# Designing a minibinder for a bacterial TfoX N-terminal domain-containing protein

Target sequence: MKKWKPAPREAVAAFEAAISGLAGAEPRKMFGYSCVFAKGNMFAGLHEAGMVLRLPDEERAEFLGLKGSGQFEPMPGRVMREYVVVPKVLLNAPEKLRAWVEKSLAYVSSLPTKPKKGPSGSKRSKSAKK

Starting minibinder: SAEERARALIREVDDSTDYVGDPRSPYSFRRQVRYIRPLLREADELLREVPDDPELARRLRRARRILRRWLRIARAALAEEEAAQ

The predicted pose of the binder on its target:
Amino acid sequence: MKKWKPAPREAVAAFEAAISGLAGAEPRKMFGYSCVFAKGNMFAGLHEAGMVLRLPDEERAEFLGLKGSGQFEPMPGRVMREYVVVPKVLLNAPEKLRAWVEKSLAYVSSLPTKPKKGPSGSKRSKSAKK
Amino acid sequence: SAEERARALIREVDDSTDYVGDPRSPYSFRRQVRYIRPLLREADELLREVPDDPELARRLRRARRILRRWLRIARAALAEEEAAQ
């Protein structure tokens, strides 16, 4: 079995705790990393860089004031403007992290619904179409 | 057991998003290939090991078909990206 870069263990644990019991969250996989969607929009997920969140401008500016936080740039020159990387201080603060995740969920829930992609999100053939 | 591994593989494919080859993805095309290749290899191996359950084999063949398509798309995207460098 080939090994690839997993997300850091502390980020995995923090993500799982923050998503647990979160109404409206739709867990998915993206290339082996756990992520979560609402209304077809991703709002949180794991990456080899750690845990990332999607936030609107005002909340993102506040988040980036946290020590050790950063804008998500998964590859050189590709800044994903709405996404931030969760700092270690938040990974160790589950109640605070949950509150930020709830802000991300609220944000993407206000966006237009997107069609799901992938085998689990594909339209199914239905007998009723006959 | 081979049955358990087959069901886990089918679930992994079913739970995955179909964002393969998307240039806006936060996951590099090389990462995508490195994820898909071992899954496809495992699907081929499991199809040789799970002979007694026709329904499971059919689901596994479907998962393999999806993985083959994904690998083709990811490799094409990677090749285009490298040519543009």

All structures and binding effects described here are predicted by computation, not measured in a laboratory.

## D18V/R34Q/P38Y

Binder loop residue Asp18 lies against target Lys117 and Gly118, while in helix 2, Arg34 grazes target Lys3 and Trp4 and Pro38 meets target Lys2. What do these replacements do?

Predicted binding is essentially unchanged, so the starting design remains the template. In a shifted pose, Val18 reaches target Phe31, Gln34 hydrogen-bonds to the target's Lys2 backbone, and Tyr38 finds no lasting partner. Binder Glu12 loses its salt bridge to target Lys29, so gains and losses may cancel.

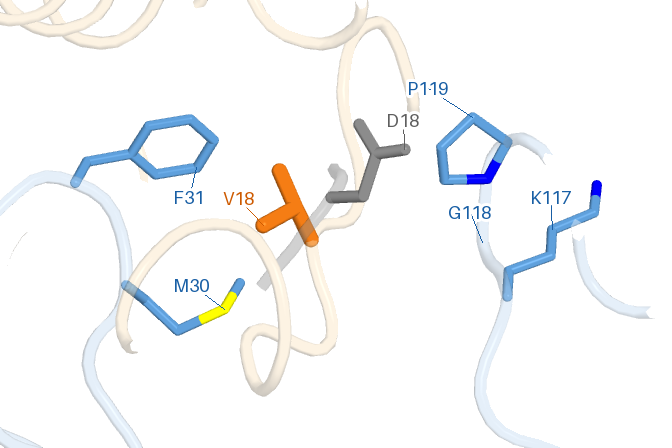
D18V near target Phe31, Lys117 and Gly118, with the old side chain gray, the new one orange and target residues blue. Throughout, dashed lines are the polar contacts of just the one model drawn; only those that persist from model to model count as bonds in the text.

## D15S/Y27Q/Y35H

Binder Asp15 hydrogen-bonds with target Arg28 and Lys29, loop residue Tyr27 nestles among target Met30, Phe31, Tyr33 and His47, and Tyr35 contacts target Trp4, Phe31 and Gly32. How do smaller polar residues fare?

The candidate underperforms in silico and has no reliable placement. Losing aromatic packing is one plausible cause.

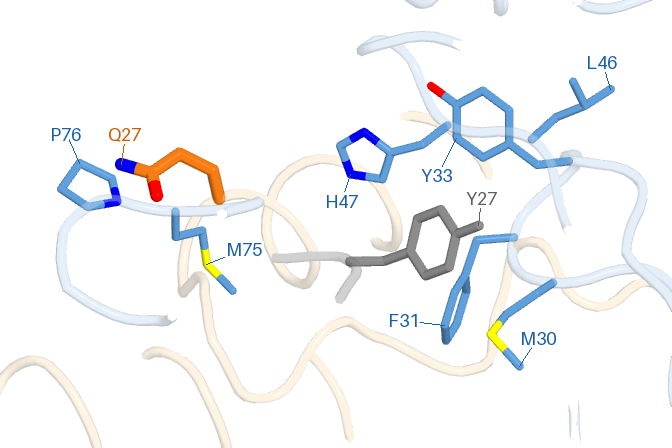
Y27Q overlaid on the template's pose, near target Met30, Phe31, Tyr33 and His47.

## P23L/R31H/R37Y

The binder's Pro23 backbone hydrogen-bonds to target Arg78, its Arg31 lies against target Trp4 and Tyr33, and its Arg37 has no lasting partner. What follows from replacing all three?

Predicted binding is reduced, and the docking is uncertain. Removing proline may loosen the loop, but no single replacement can be blamed.

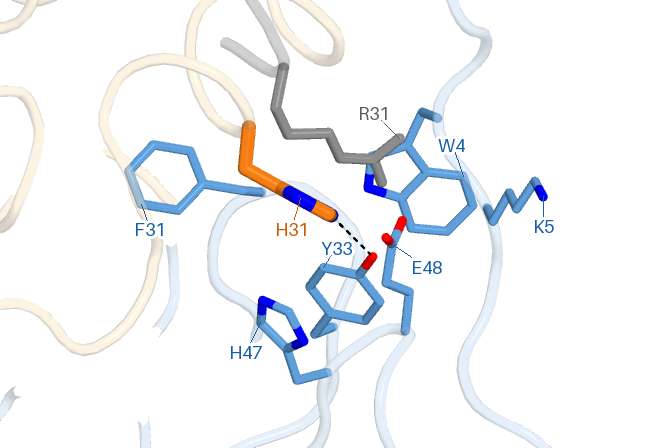
R31H near target Trp4, Phe31 and Tyr33.

## V20I/Y27E/Q32R

Binder Val20, Tyr27 and Gln32 all touch target Phe31. Does this area suit a larger hydrophobic residue and two new charges?

This candidate underperforms in silico, with no dependable pose. Glutamate at binder position 27 probably suits the largely nonpolar surroundings poorly.

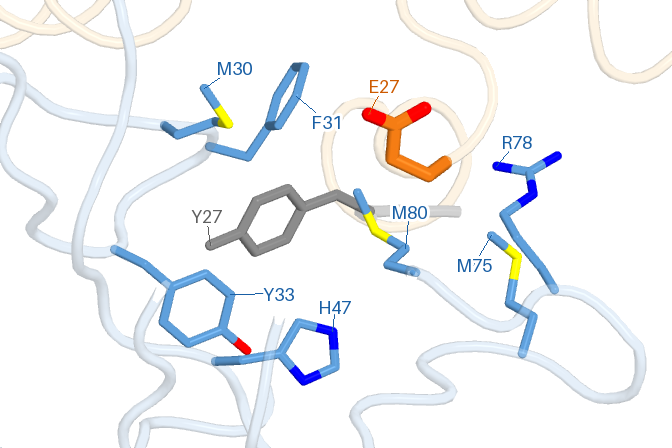
Y27E overlaid on the template's pose, near target Met30, Phe31 and Tyr33.

## D15E/S25N/S28T

The backbones of binder Asp15 and Ser25 hydrogen-bond to target Arg28 and Arg78 respectively, and binder Ser28 touches target Met75. What happens when each grows slightly?

Predicted binding is reduced, with no convincing pose. The old contacts do not explain why such mild replacements matter.

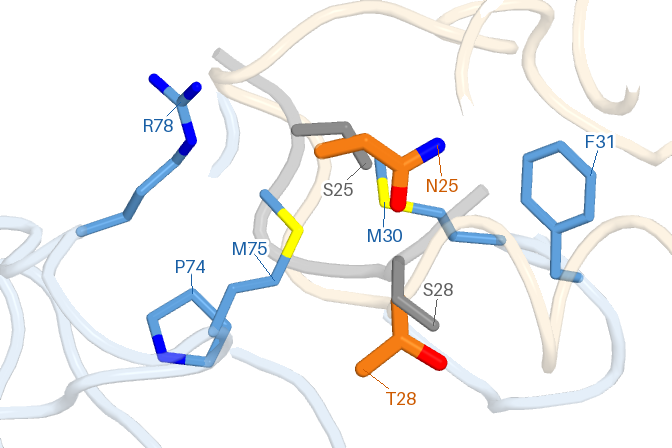
S25N/S28T near target Pro74, Met75 and Arg78.

## T17Y/R31H/Y35A

In helix 1, binder Thr17 touches target Arg28, Met30 and Phe37 and hydrogen-bonds to the target's Lys29 backbone. In helix 2, Arg31 and Tyr35 both lean on target Trp4. What comes of redistributing the bulk?

Predicted binding is improved, and this candidate becomes the template. The pose shifts: Tyr17 rests on target Gly118 and Pro119, His31 skims target Trp4 and Tyr33, and Ala35 touches target Phe31. Binder Glu12 trades its salt bridge for hydrogen bonds to the target's Phe31 and Gly32 backbone. The repositioning may explain the gain, but credit belongs to the set, especially since R31H also appeared in a candidate that underperformed.

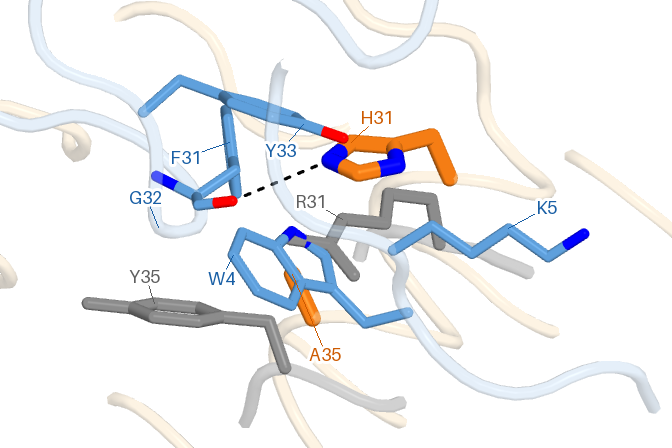
R31H/Y35A near target Trp4, Phe31 and Tyr33.

## Y19L/P26V

In the binder's loop, Tyr19 covers target Met30 and Phe37, and Pro26 sits against target Met42 and Phe72. Can other hydrophobic residues do these jobs?

The candidate underperforms the template in silico. Leu19 touches target Met30 and Phe31 but leaves Phe37, while Val26 keeps proline's partners and adds target Tyr83. Ring shape and loop rigidity may matter more than hydrophobicity alone.

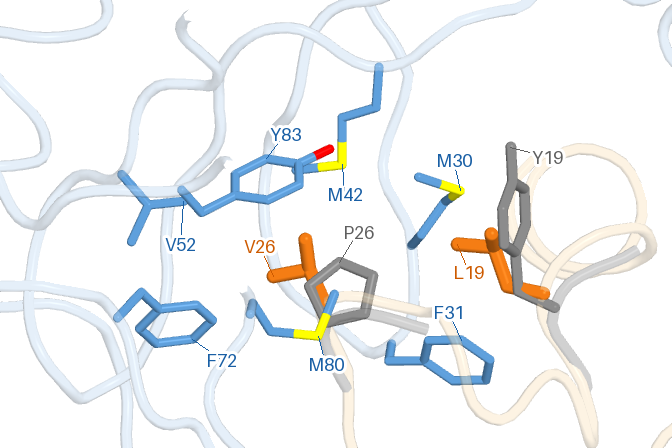
Y19L/P26V near target Met30, Phe31, Met42 and Phe72.

## D14S/D15N

Binder Asp14 and Asp15 both form salt bridges with target Lys116, and Asp15 also touches target Arg28. What if both become neutral?

Predicted binding is sharply reduced, and no trustworthy pose emerges. Neutral side chains cannot form salt bridges, which likely weakens the hold on the target's lysine-rich tail.

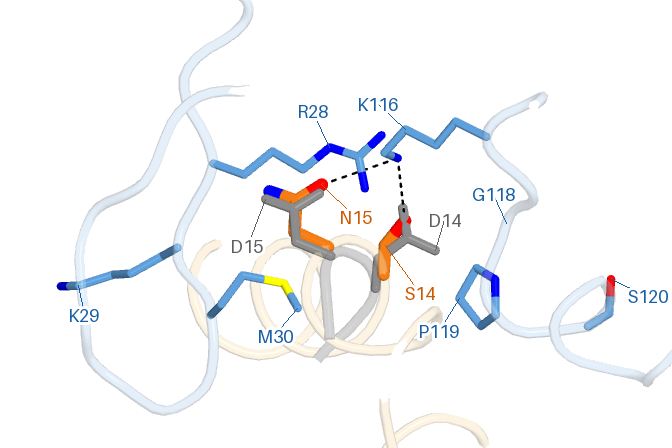
D14S/D15N near target Arg28 and Lys116.

## E12Y/L78D

Binder Glu12 lies against target Lys29 and hydrogen-bonds to the target's Phe31 and Gly32 backbone, while Leu78 in helix 3 brushes target Met1. How do a ring and an acid compare?

They underperform badly in silico, leaving the placement uncertain. Tyrosine probably cannot reproduce glutamate's hydrogen bonds, and aspartate may destabilize helix 3.

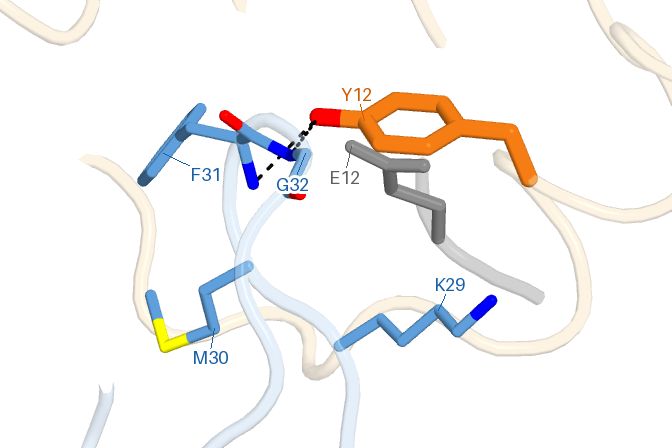
E12Y near target Lys29, Phe31 and Gly32.

## E12Q/R34D/R62L

Binder Glu12 holds the target's backbone, Arg34 runs along target Met1 through Trp4, and Arg62 in helix 3 grazes target Pro119. What does altering these charges do?

Predicted binding is greatly reduced, with no reliable pose. Short Asp34 may lack arginine's reach toward target Trp4, though the other replacements could contribute.

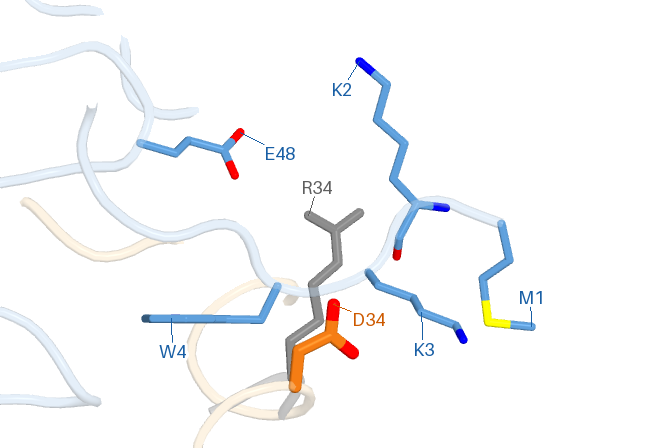
R34D near target Met1, Lys2, Lys3 and Trp4.

## D18I/S25N/R37A

Binder Asp18 hydrogen-bonds to the target's Lys117 backbone, while Ser25 and Arg37 only skim target Met80 and Met1 respectively. How does this combination fare?

It underperforms by a wide margin in silico and docks uncertainly. Isoleucine's side chain cannot hydrogen-bond, which may matter in this pose, but S25N also appeared in an earlier candidate with reduced predicted binding.

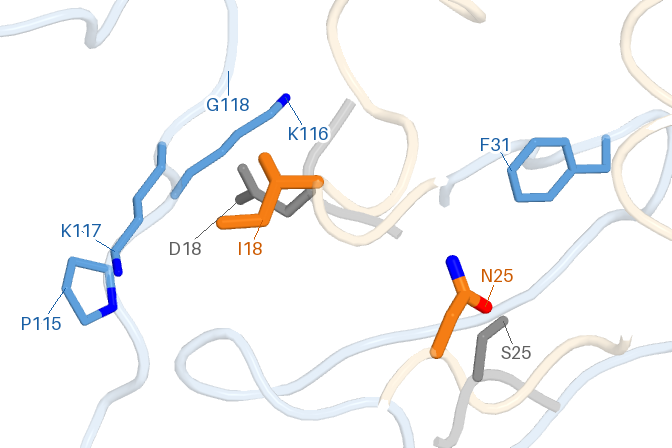
D18I/S25N overlaid on the template's pose, near target Phe31, Lys116 and Lys117.

## D14Y/D15W/R34F

Binder Asp14 and Asp15 pair with target Lys116, and Arg34 hydrogen-bonds to the target's Lys2 backbone. Can aromatic surface substitute for these polar contacts?

Predicted binding is strongly reduced, without a credible pose. Both the neutral polar pair and this aromatic pair remove the acids, suggesting that charge matters near the target's Lys116.

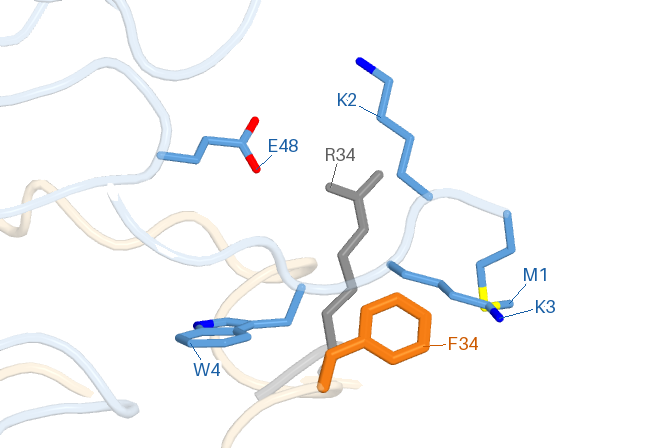
R34F near target Lys2, Lys3 and Trp4.

## R24N/P38Y

Binder loop residue Arg24 brushes target Met80, and Pro38 now has no stable partner. What do asparagine and tyrosine bring?

The candidate outperforms the template by a wide margin in silico and takes its place. Asn24 remains peripheral, but Tyr38 settles against target Lys3 and Trp4. Binder Ala35 also gains target Trp4, Ile36 gains target Phe31, and the Pro26 backbone hydrogen-bonds to target His47.

The added ring and a helix freed of proline are plausible reasons, although R24N may contribute. P38Y found no partner in the first candidate, so any benefit seems to depend on its surroundings.

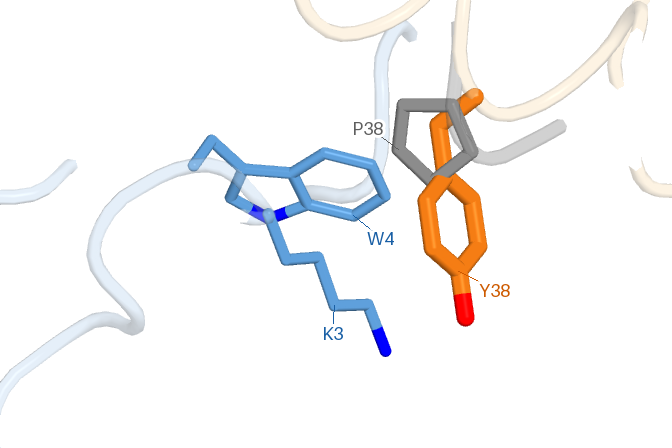
P38Y near target Lys3 and Trp4.

## D14S/R34K

Binder Asp14 pairs with target Lys116, and Arg34 rests on target Lys3 and Trp4. What happens with serine and lysine?

Predicted binding is reduced. Ser14 only grazes target Lys116, and Lys34 keeps target Trp4 but loses Lys3. The missing salt bridge is a likely cost, as in the other candidates lacking Asp14.

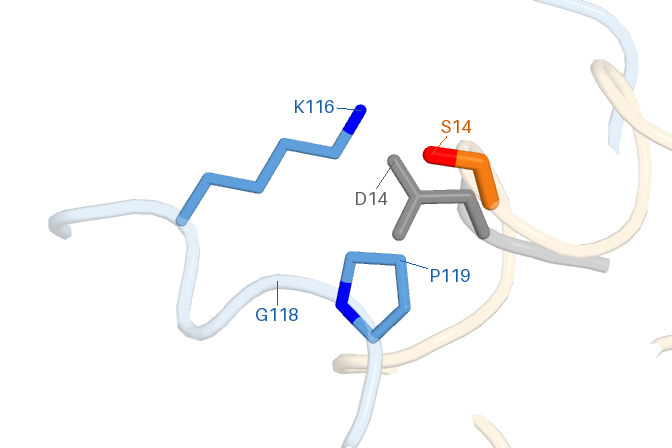
D14S near target Lys116, Gly118 and Pro119.

## D14S/D15N/S25I

Binder Asp14 and Asp15 share target Lys116, while Ser25 skims target Arg78 and Met80. How does neutralizing the pair combine with a hydrophobic loop residue?

The candidate underperforms severely in silico. Ser14 has no lasting contact, Asn15 keeps only target Arg28, and Ile25 makes just glancing contacts. A new salt bridge from binder Asp22 to target Lys114 apparently cannot offset the lost pairing with Lys116.

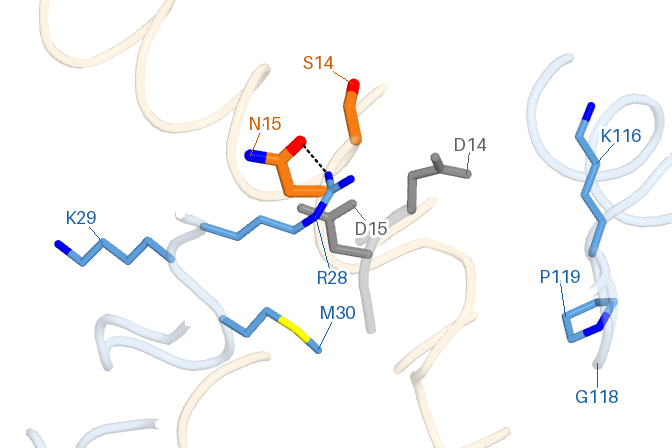
D14S/D15N near target Arg28 and Lys116.

## S25I/E55R

Binder Ser25 lies at the interface's edge, and Glu55 in helix 3 has no steady target partner. What do these replacements do with both aspartates intact?

Predicted binding is about unchanged, and the template stays. Ile25 reaches target Phe31 and Arg55 finds no partner, while binder Asp15 loses its salt bridge and Pro26 its hydrogen bond. Isoleucine seems tolerable here, which points to D14S/D15N as the previous candidate's main liability.

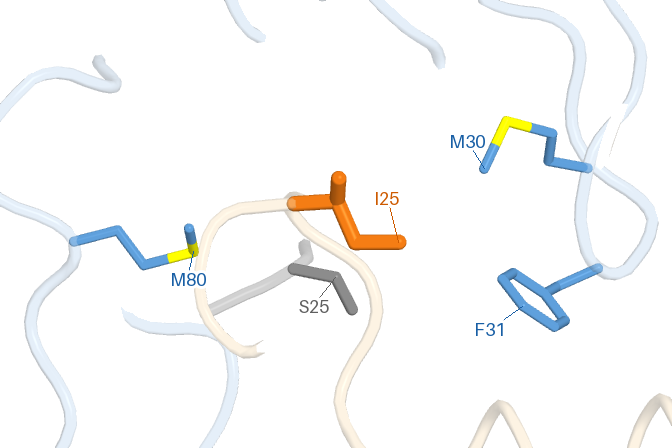
S25I near target Met30, Phe31 and Met80.

## P26K/Y27E

Binder Pro26 fits against target Met42, Phe72 and Met80, and Tyr27 against target Met30, Phe31, Tyr33 and Met42. How does this surface respond to charges?

Predicted binding is heavily reduced, and no dependable pose remains. Burying charges among methionines and aromatic rings is probably costly.

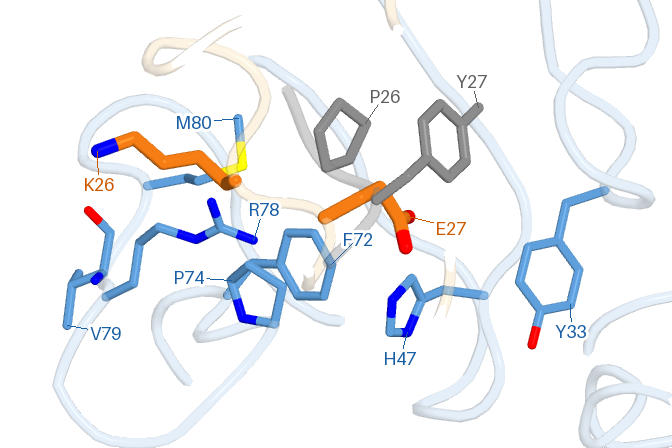
P26K/Y27E overlaid on the template's pose, near target Tyr33, Phe72 and Met80.

## E12Q/Y19L

Binder Glu12 hydrogen-bonds to the target's Phe31 and Gly32 backbone, and Tyr19 covers target Met30 and Phe37. Are glutamine and leucine close enough?

This candidate underperforms in silico. Leu19 keeps both partners and adds target Phe31, but Gln12 loses the hydrogen bonds. The pose shifts, and binder Asp14 loses its salt bridge. Glutamate may anchor the helix better, though Y19L has also accompanied a decline before.

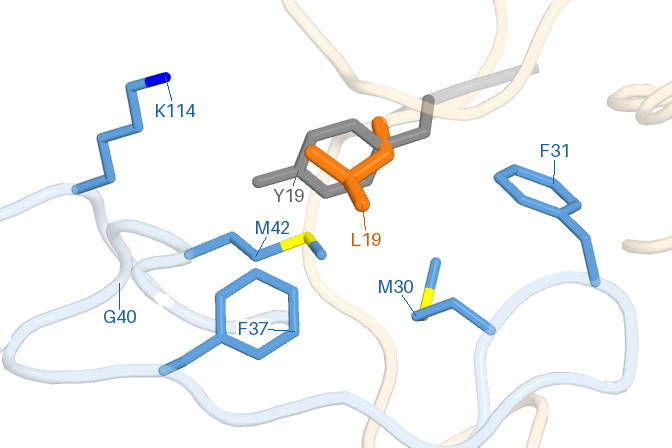
Y19L near target Met30, Phe31 and Phe37.

## What this target wants from a binder

The best design carries T17Y/R31H/Y35A and R24N/P38Y. It far outperforms the starting design in silico and has a confidently predicted interface.

Final sequence: SAEERARALIREVDDSYDYVGDPNSPYSFRHQVRAIRYLLREADELLREVPDDPELARRLRRARRILRRWLRIARAALAEEEAAQ

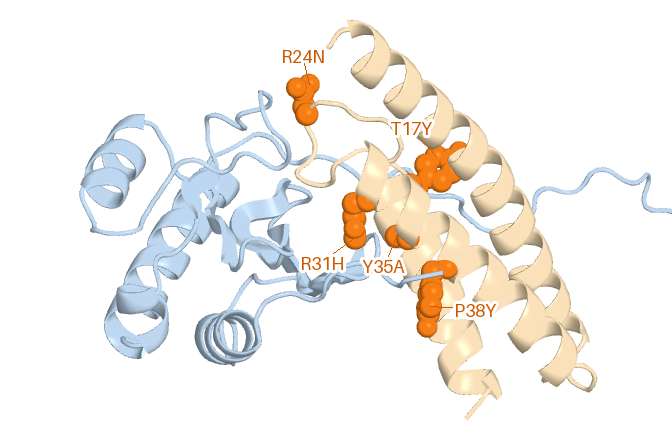
The final complex, with the target pale blue, the binder pale orange and side chains that differ from the start as orange spheres.

The predictions favor a nonpolar center, with binder Tyr19, Pro26 and Tyr27 covering the target's methionines and aromatic rings, and Val20, Ala35 and Ile36 gathered around target Phe31. On one flank, binder His31, Arg34 and Tyr38 offer rings and a long side chain to target Trp4. On the other, binder Tyr17 lies along target Lys117 through Pro119.

They also favor acids in and just after helix 1: binder Glu12 and Asp18 for hydrogen bonds to the target's backbone, and Asp14 and Asp15 for salt bridges to target Lys116.

Since replacements came in groups, individual roles remain inferences. Still, the predictions argue against removing the acids at binder positions 12, 14 and 15, putting charges at 26 and 27, or trading Tyr19 for leucine, even when new contacts appear nearby.